Designing a minibinder against a cupin

A phenylalanine on one strand of the target, a cupin, lay against the helix of a 63-residue minibinder. Beside it, a strand of the binder paired with the target's backbone, and a second binder strand rested on a hydrophobic patch. All structures and outcomes here were computed rather than measured, and real binding may differ.

Target sequence: MKIFDFSEKVGKHLSVFQSNFIMSKILNHRGNIHIGAMHLHENGIIGNHEAVVSQLLLIVDGTGYVCGVNKEKIKIEAGQAVFWEKGELHETSTEHGLTAIVMEAENLEQAIVMPIIQGEL

Starting binder sequence: MRERDLKDPVKRAVFLLAKAEMEEEGLDVAAMAFLKPDGSSYVMVLQKIDGEPYVPALRRRKR

Co-folded model of the target and the binder:
Amino acid sequence: MKIFDFSEKVGKHLSVFQSNFIMSKILNHRGNIHIGAMHLHENGIIGNHEAVVSQLLLIVDGTGYVCGVNKEKIKIEAGQAVFWEKGELHETSTEHGLTAIVMEAENLEQAIVMPIIQGEL
Amino acid sequence: MRERDLKDPVKRAVFLLAKAEMEEEGLDVAAMAFLKPDGSSYVMVLQKIDGEPYVPALRRRKR
Repeated sequence: MKIFDFSEKVGKHLSVFQSNFIMSKILNHRGNIHIGAMHLHENGIIGNHEAVVSQLLLIVDGTGYVCGVNKEKIKIEAGQAVFWEKGELHETSTEHGLTAIVMEAENLEQAIVMPIIQGEL
Repeated sequence: MRERDLKDPVKRAVFLLAKAEMEEEGLDVAAMAFLKPDGSSYVMVLQKIDGEPYVPALRRRKR
């Protein structure tokens, strides 16, 4: 399990097309991908299960906890992404709710362009 | 891209940058987060469908 940063702290300041903003790149991918939204209400849990393919979870709103095979919970918040390898046991939970984007594909790790916060395991 | 997103200058700029990179690099998917000057934040995901860029629903990140 790896944790990445896509918050504004790692973003670039851009002034293009008569617009000003801060942008953080997340993913550049070739091939098939499954993309969905995950909405967990207060005390919501996606119980421990095996990743069928590589999975990237982008926390868009709220806070929660994730764990890998060790079941050691790591706090996550909006602006952070969590990566699990194919076959990795994983769990996601929240006390107060969260919204996330789920991406699933083969060879997804090499498509990640975010800086790492926490390495493997 | 949805009609309302084309009216937002920042969303349009992010879309045009992402589309250009996808075409140049031969990408099927690009994702990014951005922060507007008013403090609102977004995640944008672009996915090609039938050779054309398609913007899935934007997800808003706001505190």

That phenylalanine was the target's Phe21, met by the binder's Val10, Ala13, Val14 and Leu17. The binder's first strand, Asp28 to Leu35, ran along the target from His29 back to Ile22, while binder Val43 covered the target's Phe6, Val60 and Ile101. Each variant was made by substituting residues in the incumbent, the best binder so far, and was compared with it.

There was reason to expect that Glu21Phe with Ala33Ile made binding much weaker. On the binder's helix, Glu21 had formed a salt bridge with target Lys25, and on its first strand Ala33 had touched target Phe6 while pairing with the backbone of Ser24. The variant could not be placed reliably, so its new contacts were unknown. Losing the charge or crowding the paired strands could have been responsible, and neither substitution was kept.

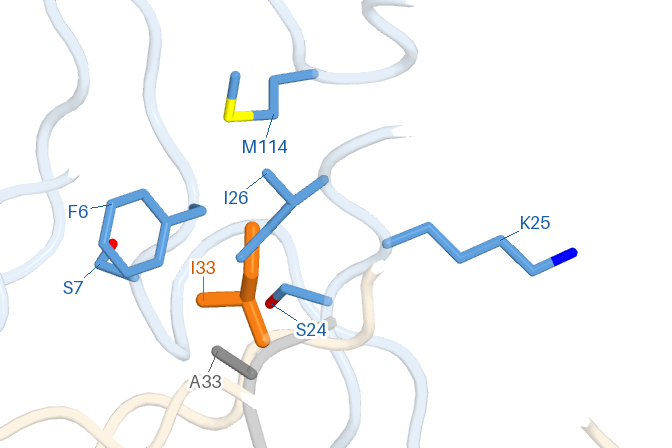
Ala33Ile overlaid on the earlier design's pose, with the old side chain gray, the new one orange, and target residues including Phe6, Ser24 and Ile26 blue. Each close-up shows one of several predicted models, with close polar atoms joined by dashes; only those that persist from model to model count as bonds in the text.

With Phe34Met, Val43Leu and Lys62Asn swapped in, the design ended up a weaker predicted binder and was set aside. Binder Met34 retained the contact with target Met23 and added Phe21, which binder Leu17 no longer reached. Leu43 stayed on the target's Ile101 but traded Phe6 and Val60 for Leu58, suggesting that a longer side chain sat differently on the patch. The binder's loop position 62 had no lasting contact in either form.

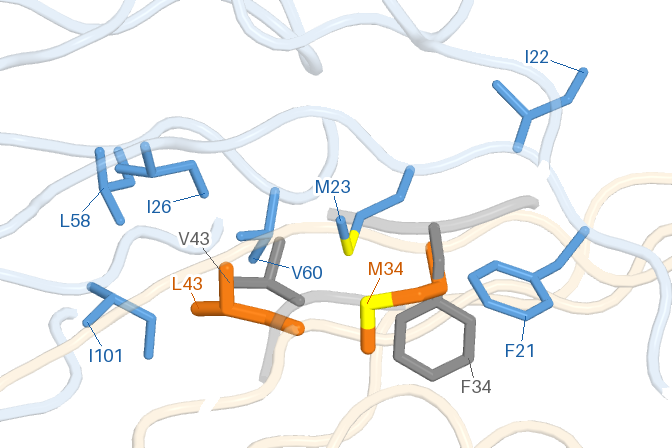
Val43Leu and Phe34Met, with target residues including Phe21, Met23, Leu58 and Ile101.

The Ala13Leu and Ala31Ser variant was predicted to bind less tightly than the incumbent. Binder Leu13 added target Val16 to its contacts with Phe17 and Phe21, but its helix neighbours Leu16 and Leu17 lost the target's Phe17 and Val16, respectively. Ser31 preserved the backbone hydrogen bonds to target Ile26 and Leu27, though it put a hydroxyl in hydrophobic surroundings. Either change might explain the result, and both were dropped.

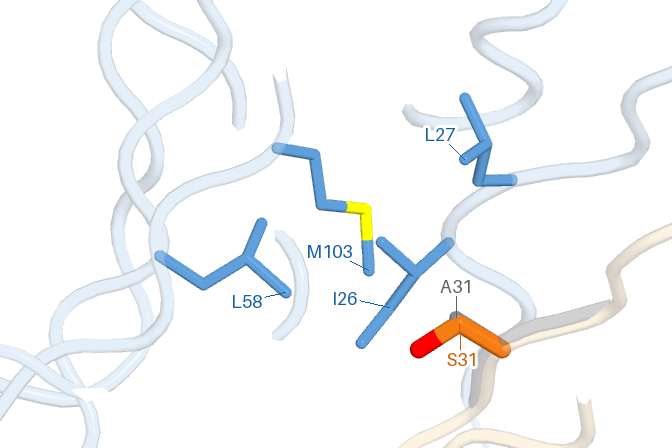
Ala31Ser beside target Ile26, Leu27, Leu58 and Met103.

Judged against the incumbent, the Val10Leu and Pro37Val variant had a far looser modelled hold. Binder Leu10 still met target Phe21, but Ala13 and Leu17 both lost that ring, as though the larger side chain had propped the helix away. In the binder's loop, Val37 only grazed target Asn20, where the more rigid proline had rested. The starting design remained the incumbent.

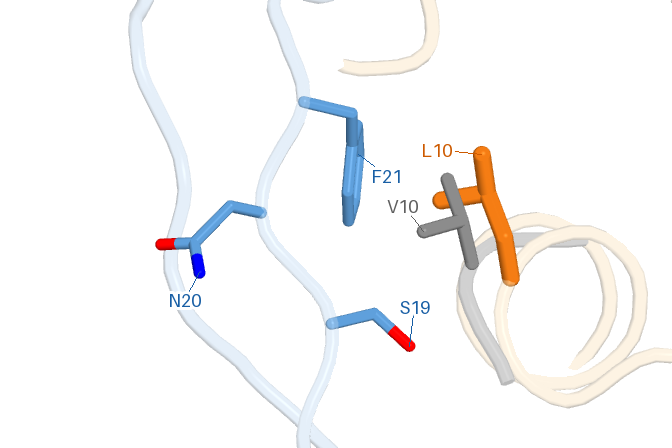
Val10Leu beside target Ser19, Asn20 and Phe21.

There were grounds to expect that Leu16Lys with Leu35Val made binding stronger. Binder Lys16 lay against target Phe17 as leucine had; lysine can offer a ring its hydrocarbon stem while leaving its charge in water. Val35 kept the contact with target Glu8 and the backbone bond to Ile22, and valine's preference for strands may have steadied that pairing. Elsewhere, binder Val45 moved from target Met103 to Ile101, and binder Lys62 gained a backbone hydrogen bond to target Asp61. Both substitutions were carried forward, with the credit undivided.

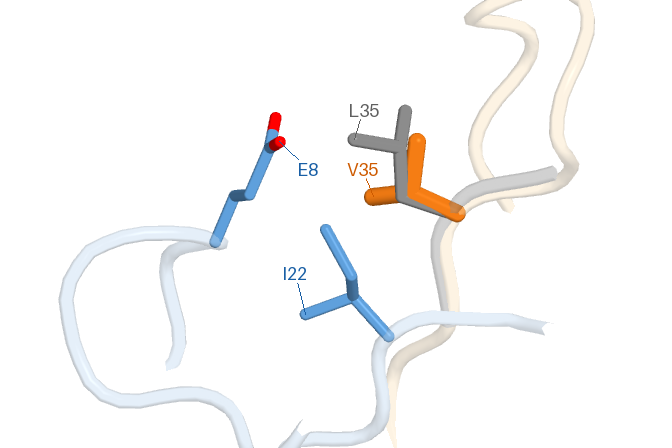
Leu35Val beside target Glu8 and Ile22.

Swapping in Glu21Gly and Val43Ala left a much weaker predicted binder. Glycine removed the binder's salt bridge to target Lys25 and its hydrogen bond to Asn28, and it also tends to destabilize helices. Ala43 lost target Phe6 and scarcely reached Val60 and Ile101. Both substitutions stripped away contacts, so either could have been costly, and neither was kept.

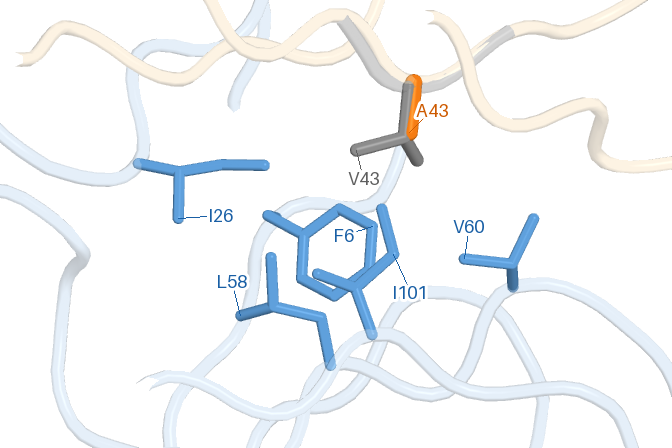
Val43Ala, with target residues including Phe6, Val60 and Ile101.

The variant carrying Ala31Arg and Met32Val was computed to bind far less tightly than the incumbent and was discarded. On the binder's first strand, Ala31 had sat against target Ile26, and Met32 against target Met23. No dependable arrangement of the complex emerged to explain the loss, although a long, charged arginine would plausibly fit poorly in alanine's hydrophobic niche.

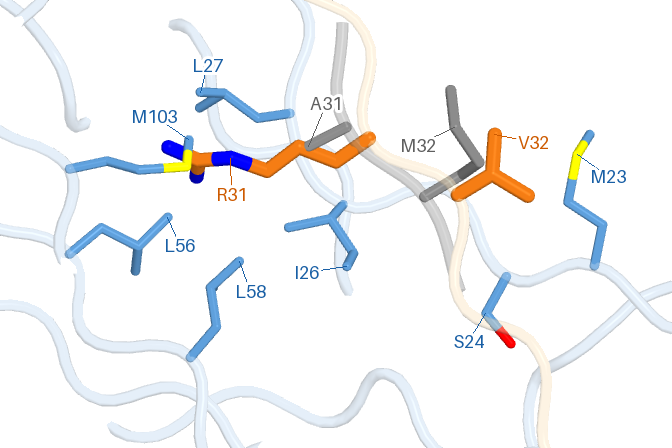
Ala31Arg and Met32Val overlaid on the earlier design's pose, with target residues including Met23, Ile26, Leu58 and Met103.

Compared with the incumbent, the Val14Trp and Met32His variant had a much looser predicted grip. Binder Trp14 gave up target Phe21 and only brushed Met23, while Ala13 and Leu17 also came off the ring, suggesting too much bulk under the helix. His32 stayed on target Met23 and added Lys25, but the pair was rejected.

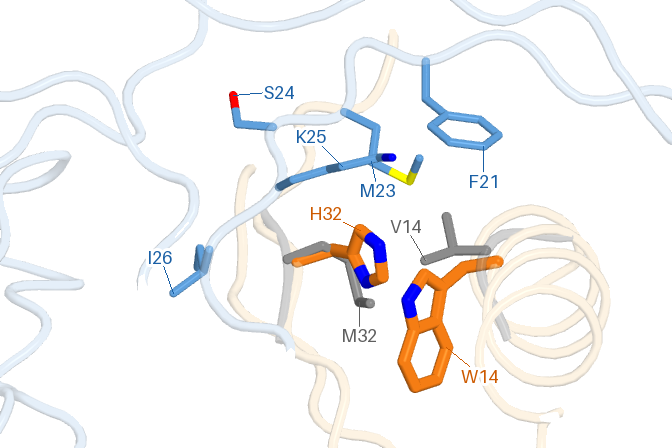
Met32His and Val14Trp, with target residues including Phe21, Met23 and Lys25.

Val14Met, Lys16Arg and Leu27Gln together were expected to make binding much weaker. Binder Met14 reached target Met23 as well as Phe21, but Leu17 again lost the ring. Arg16 stayed on target Phe17, and in the binder's loop Gln27 exchanged packing against target Arg30 for a hydrogen bond to the backbone of His29. Enlarging position 14 may again have displaced the helix, though it was never changed alone. None of the three was retained.

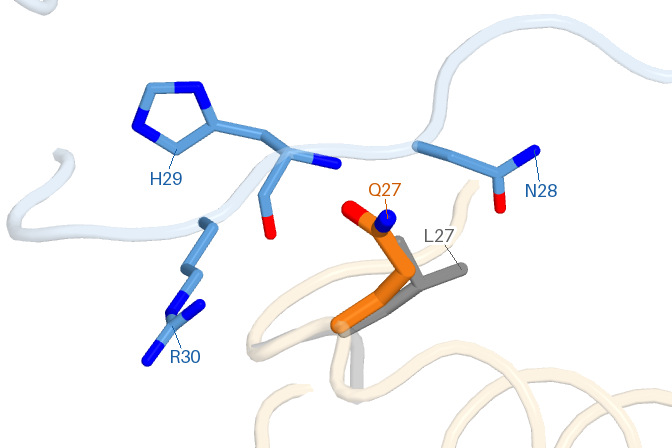
Leu27Gln beside target Asn28, His29 and Arg30.

Once Lys16Leu, Ala20Glu and Val35Lys were swapped in, the modelled binding was weaker. Binder Leu16 still touched target Phe17, and Glu20 skimmed that ring where alanine had made no lasting contact. Lys35 kept its backbone pairing and formed a salt bridge with target Glu8, while binder Val45 and Arg61 lost the target's Ile101 and Ala78, respectively. The contacts singled out no cause, and the incumbent stood despite the added charge pair.

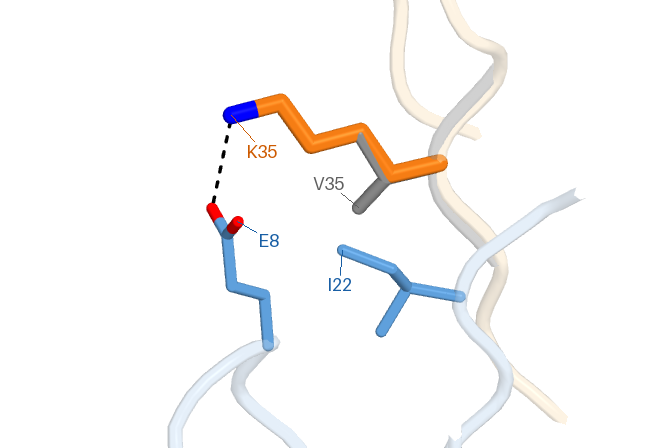
Val35Lys beside target Glu8 and Ile22.

The Ser41Phe, Arg59Leu and Arg61Lys variant was predicted to bind more tightly than the incumbent. On the binder's second strand, Phe41 reached target Phe6, where serine had lacked a stable partner. On its fourth strand, Leu59 covered target Val60 and Ile101 as arginine had, but without bringing a charge to them. Loop residue Lys61 kept target Ala78 and added Asp61, and binder Ala31 gained target Met103. Better hydrophobic matching was a plausible reason, though no substitution was isolated. All three joined the incumbent.

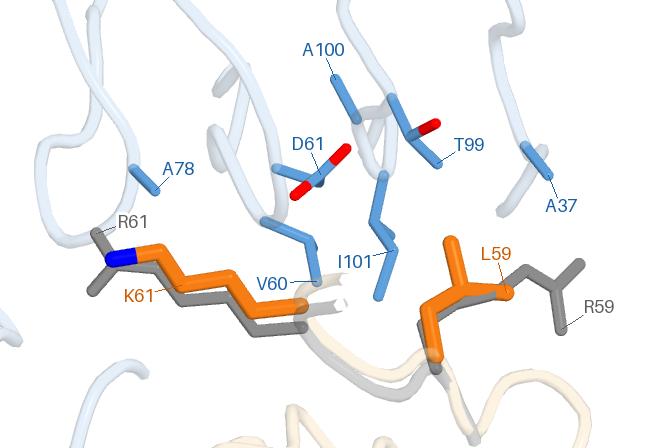
Arg59Leu and Arg61Lys, with target residues including Val60, Asp61, Ala78 and Ile101.

Set against this incumbent, the Leu27Gln and Val29Ser variant's computed hold was neither firmer nor looser. Binder Ser29 kept its backbone pairing with target His29 but lost valine's packing against His29 and Ile33. Gln27 stayed on target Asn28 and hydrogen-bonded to the backbone of His29 and Arg30. These bonds and new contacts elsewhere may have offset the lost packing, and the incumbent was unchanged.

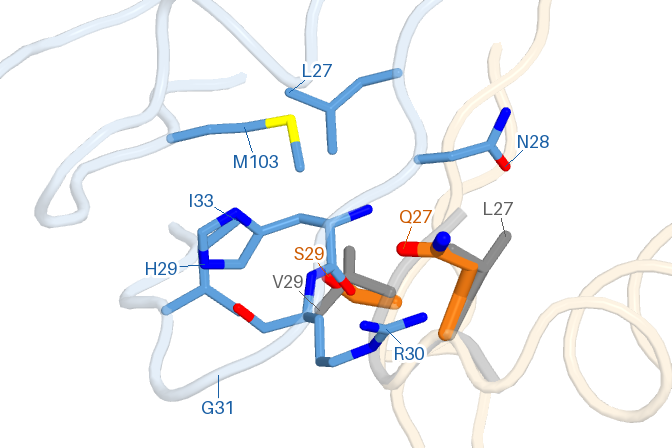
Val29Ser and Leu27Gln, with target residues including Asn28, His29, Arg30 and Ile33.

There was reason to expect that Ala13Ile, Ala31Phe and Lys61Trp made binding far weaker. Binder Phe31 kept its backbone bonds and spread onto target Leu27, Ile35 and Leu58, but binder Val43 lost target Phe6 and Val60, perhaps because the ring wedged the surfaces apart. Ile13 kept both target phenylalanines under the helix, although binder Lys16 slipped off Phe17, and Trp61 lost target Ala78. Local gains had come with losses elsewhere, and the variant was dropped.

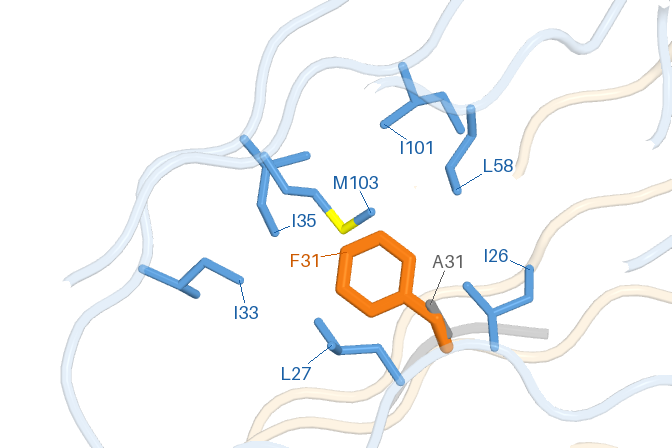
Ala31Phe, with target residues including Ile26, Leu27, Ile35, Leu58 and Met103.

With Val35Lys and Val43Thr swapped in, the design was predicted to bind much like the incumbent, which stayed in place. Binder Lys35 again formed a salt bridge with target Glu8. Thr43, shaped like valine but more polar, held only target Ile101, and binder Phe41 shifted from target Phe6 to Ser7 and Glu8. The salt bridge may have compensated for poorer coverage of the patch.

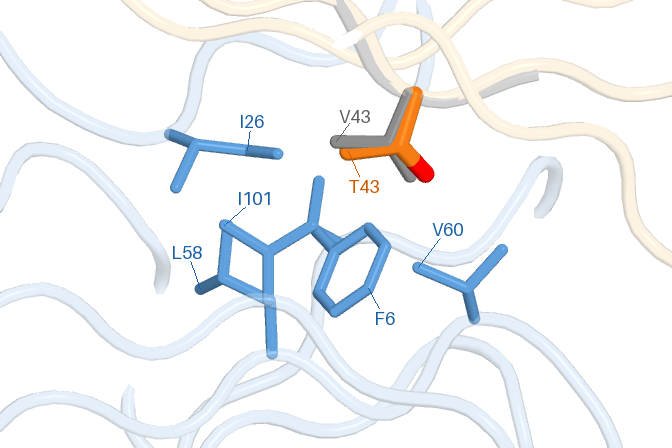
Val43Thr, with target residues including Phe6, Val60 and Ile101.

The Asp28Ala, Ala33Leu and Leu59Phe variant was modelled as binding much less tightly than the incumbent and was not kept. Binder Ala28 lost aspartate's hydrogen bond to the backbone of target Gly31. Leu33 retained its backbone pairing and touched target Phe6, but binder Phe41 lost that ring, while Phe59 traded target Val60 for Ala37. Crowding at position 33 would fit the earlier isoleucine result, though both came with other changes.

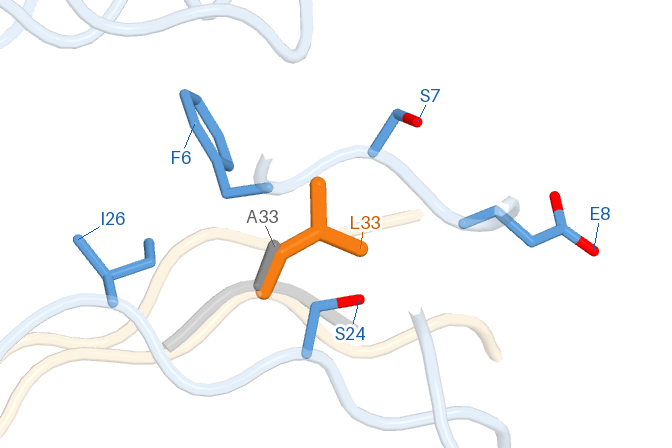
Ala33Leu, with target residues including Phe6, Ser24 and Ile26.

Judged against the incumbent, the Ala20Glu and Lys61Arg variant's predicted hold was about the same. Binder Glu20 again made only glancing contact with target Phe17, and Arg61 met target Asp61 and Ala78 just as lysine had. Little changed at the interface, and neither substitution was adopted.

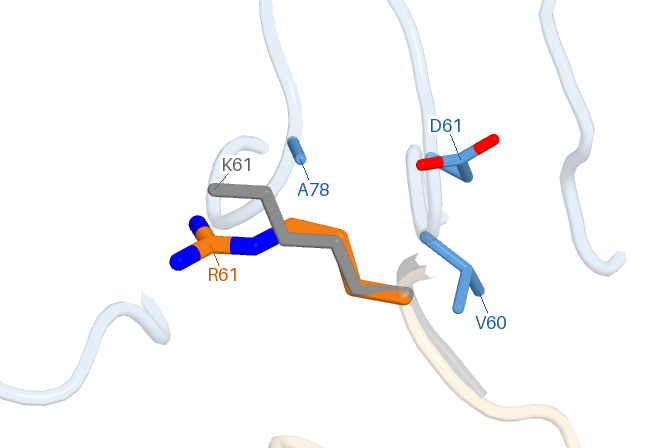
Lys61Arg beside target Val60, Asp61 and Ala78.

The best design overall carried Leu16Lys, Leu35Val, Ser41Phe, Arg59Leu and Arg61Lys. It was predicted to bind far better than the starting design, with a confidently modelled interface.

Final binder sequence: MRERDLKDPVKRAVFKLAKAEMEEEGLDVAAMAFVKPDGSFYVMVLQKIDGEPYVPALLRKKR

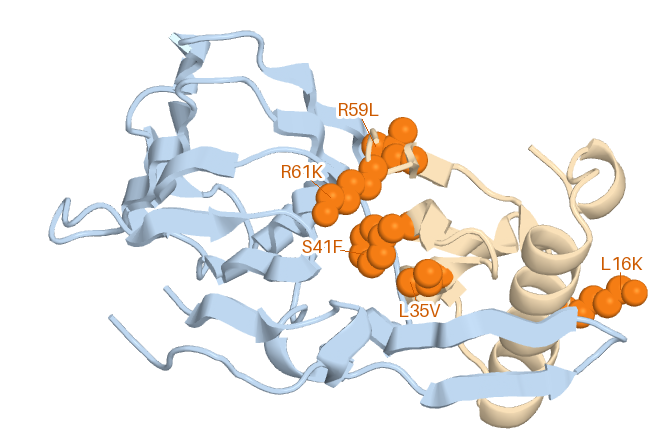
The whole final complex, with the target pale blue, the binder pale orange, and side chains that differ from the start as orange spheres.

The predictions favored a binder whose residues 28 to 35 paired with the target's backbone, with small alanines at 31 and 33 and valine at 35, where lysine could also be accommodated. On the helix, they favored compact side chains at 10, 13 and 14 around target Phe21, lysine at 16 against target Phe17, and glutamate at 21 opposite target Lys25. Every variant in which binder Leu17 lost target Phe21 fared worse. Over the target's Phe6, Val60 and Ile101, the preferred combination was hydrophobic: phenylalanine at 41, valine at 43 and leucine at 59. Binder positions 27 and 29 tolerated a polar pair, and 61 accepted lysine or arginine.

The predictions argued against enlarging binder positions 10, 13, 14, 31 or 33, shrinking 43 to alanine, or removing the polar contacts of the binder's Glu21 and Asp28. Because substitutions always came in groups, each of these preferences remained an inference, but added bulk generally fared poorly where it cost neighbouring residues their contacts.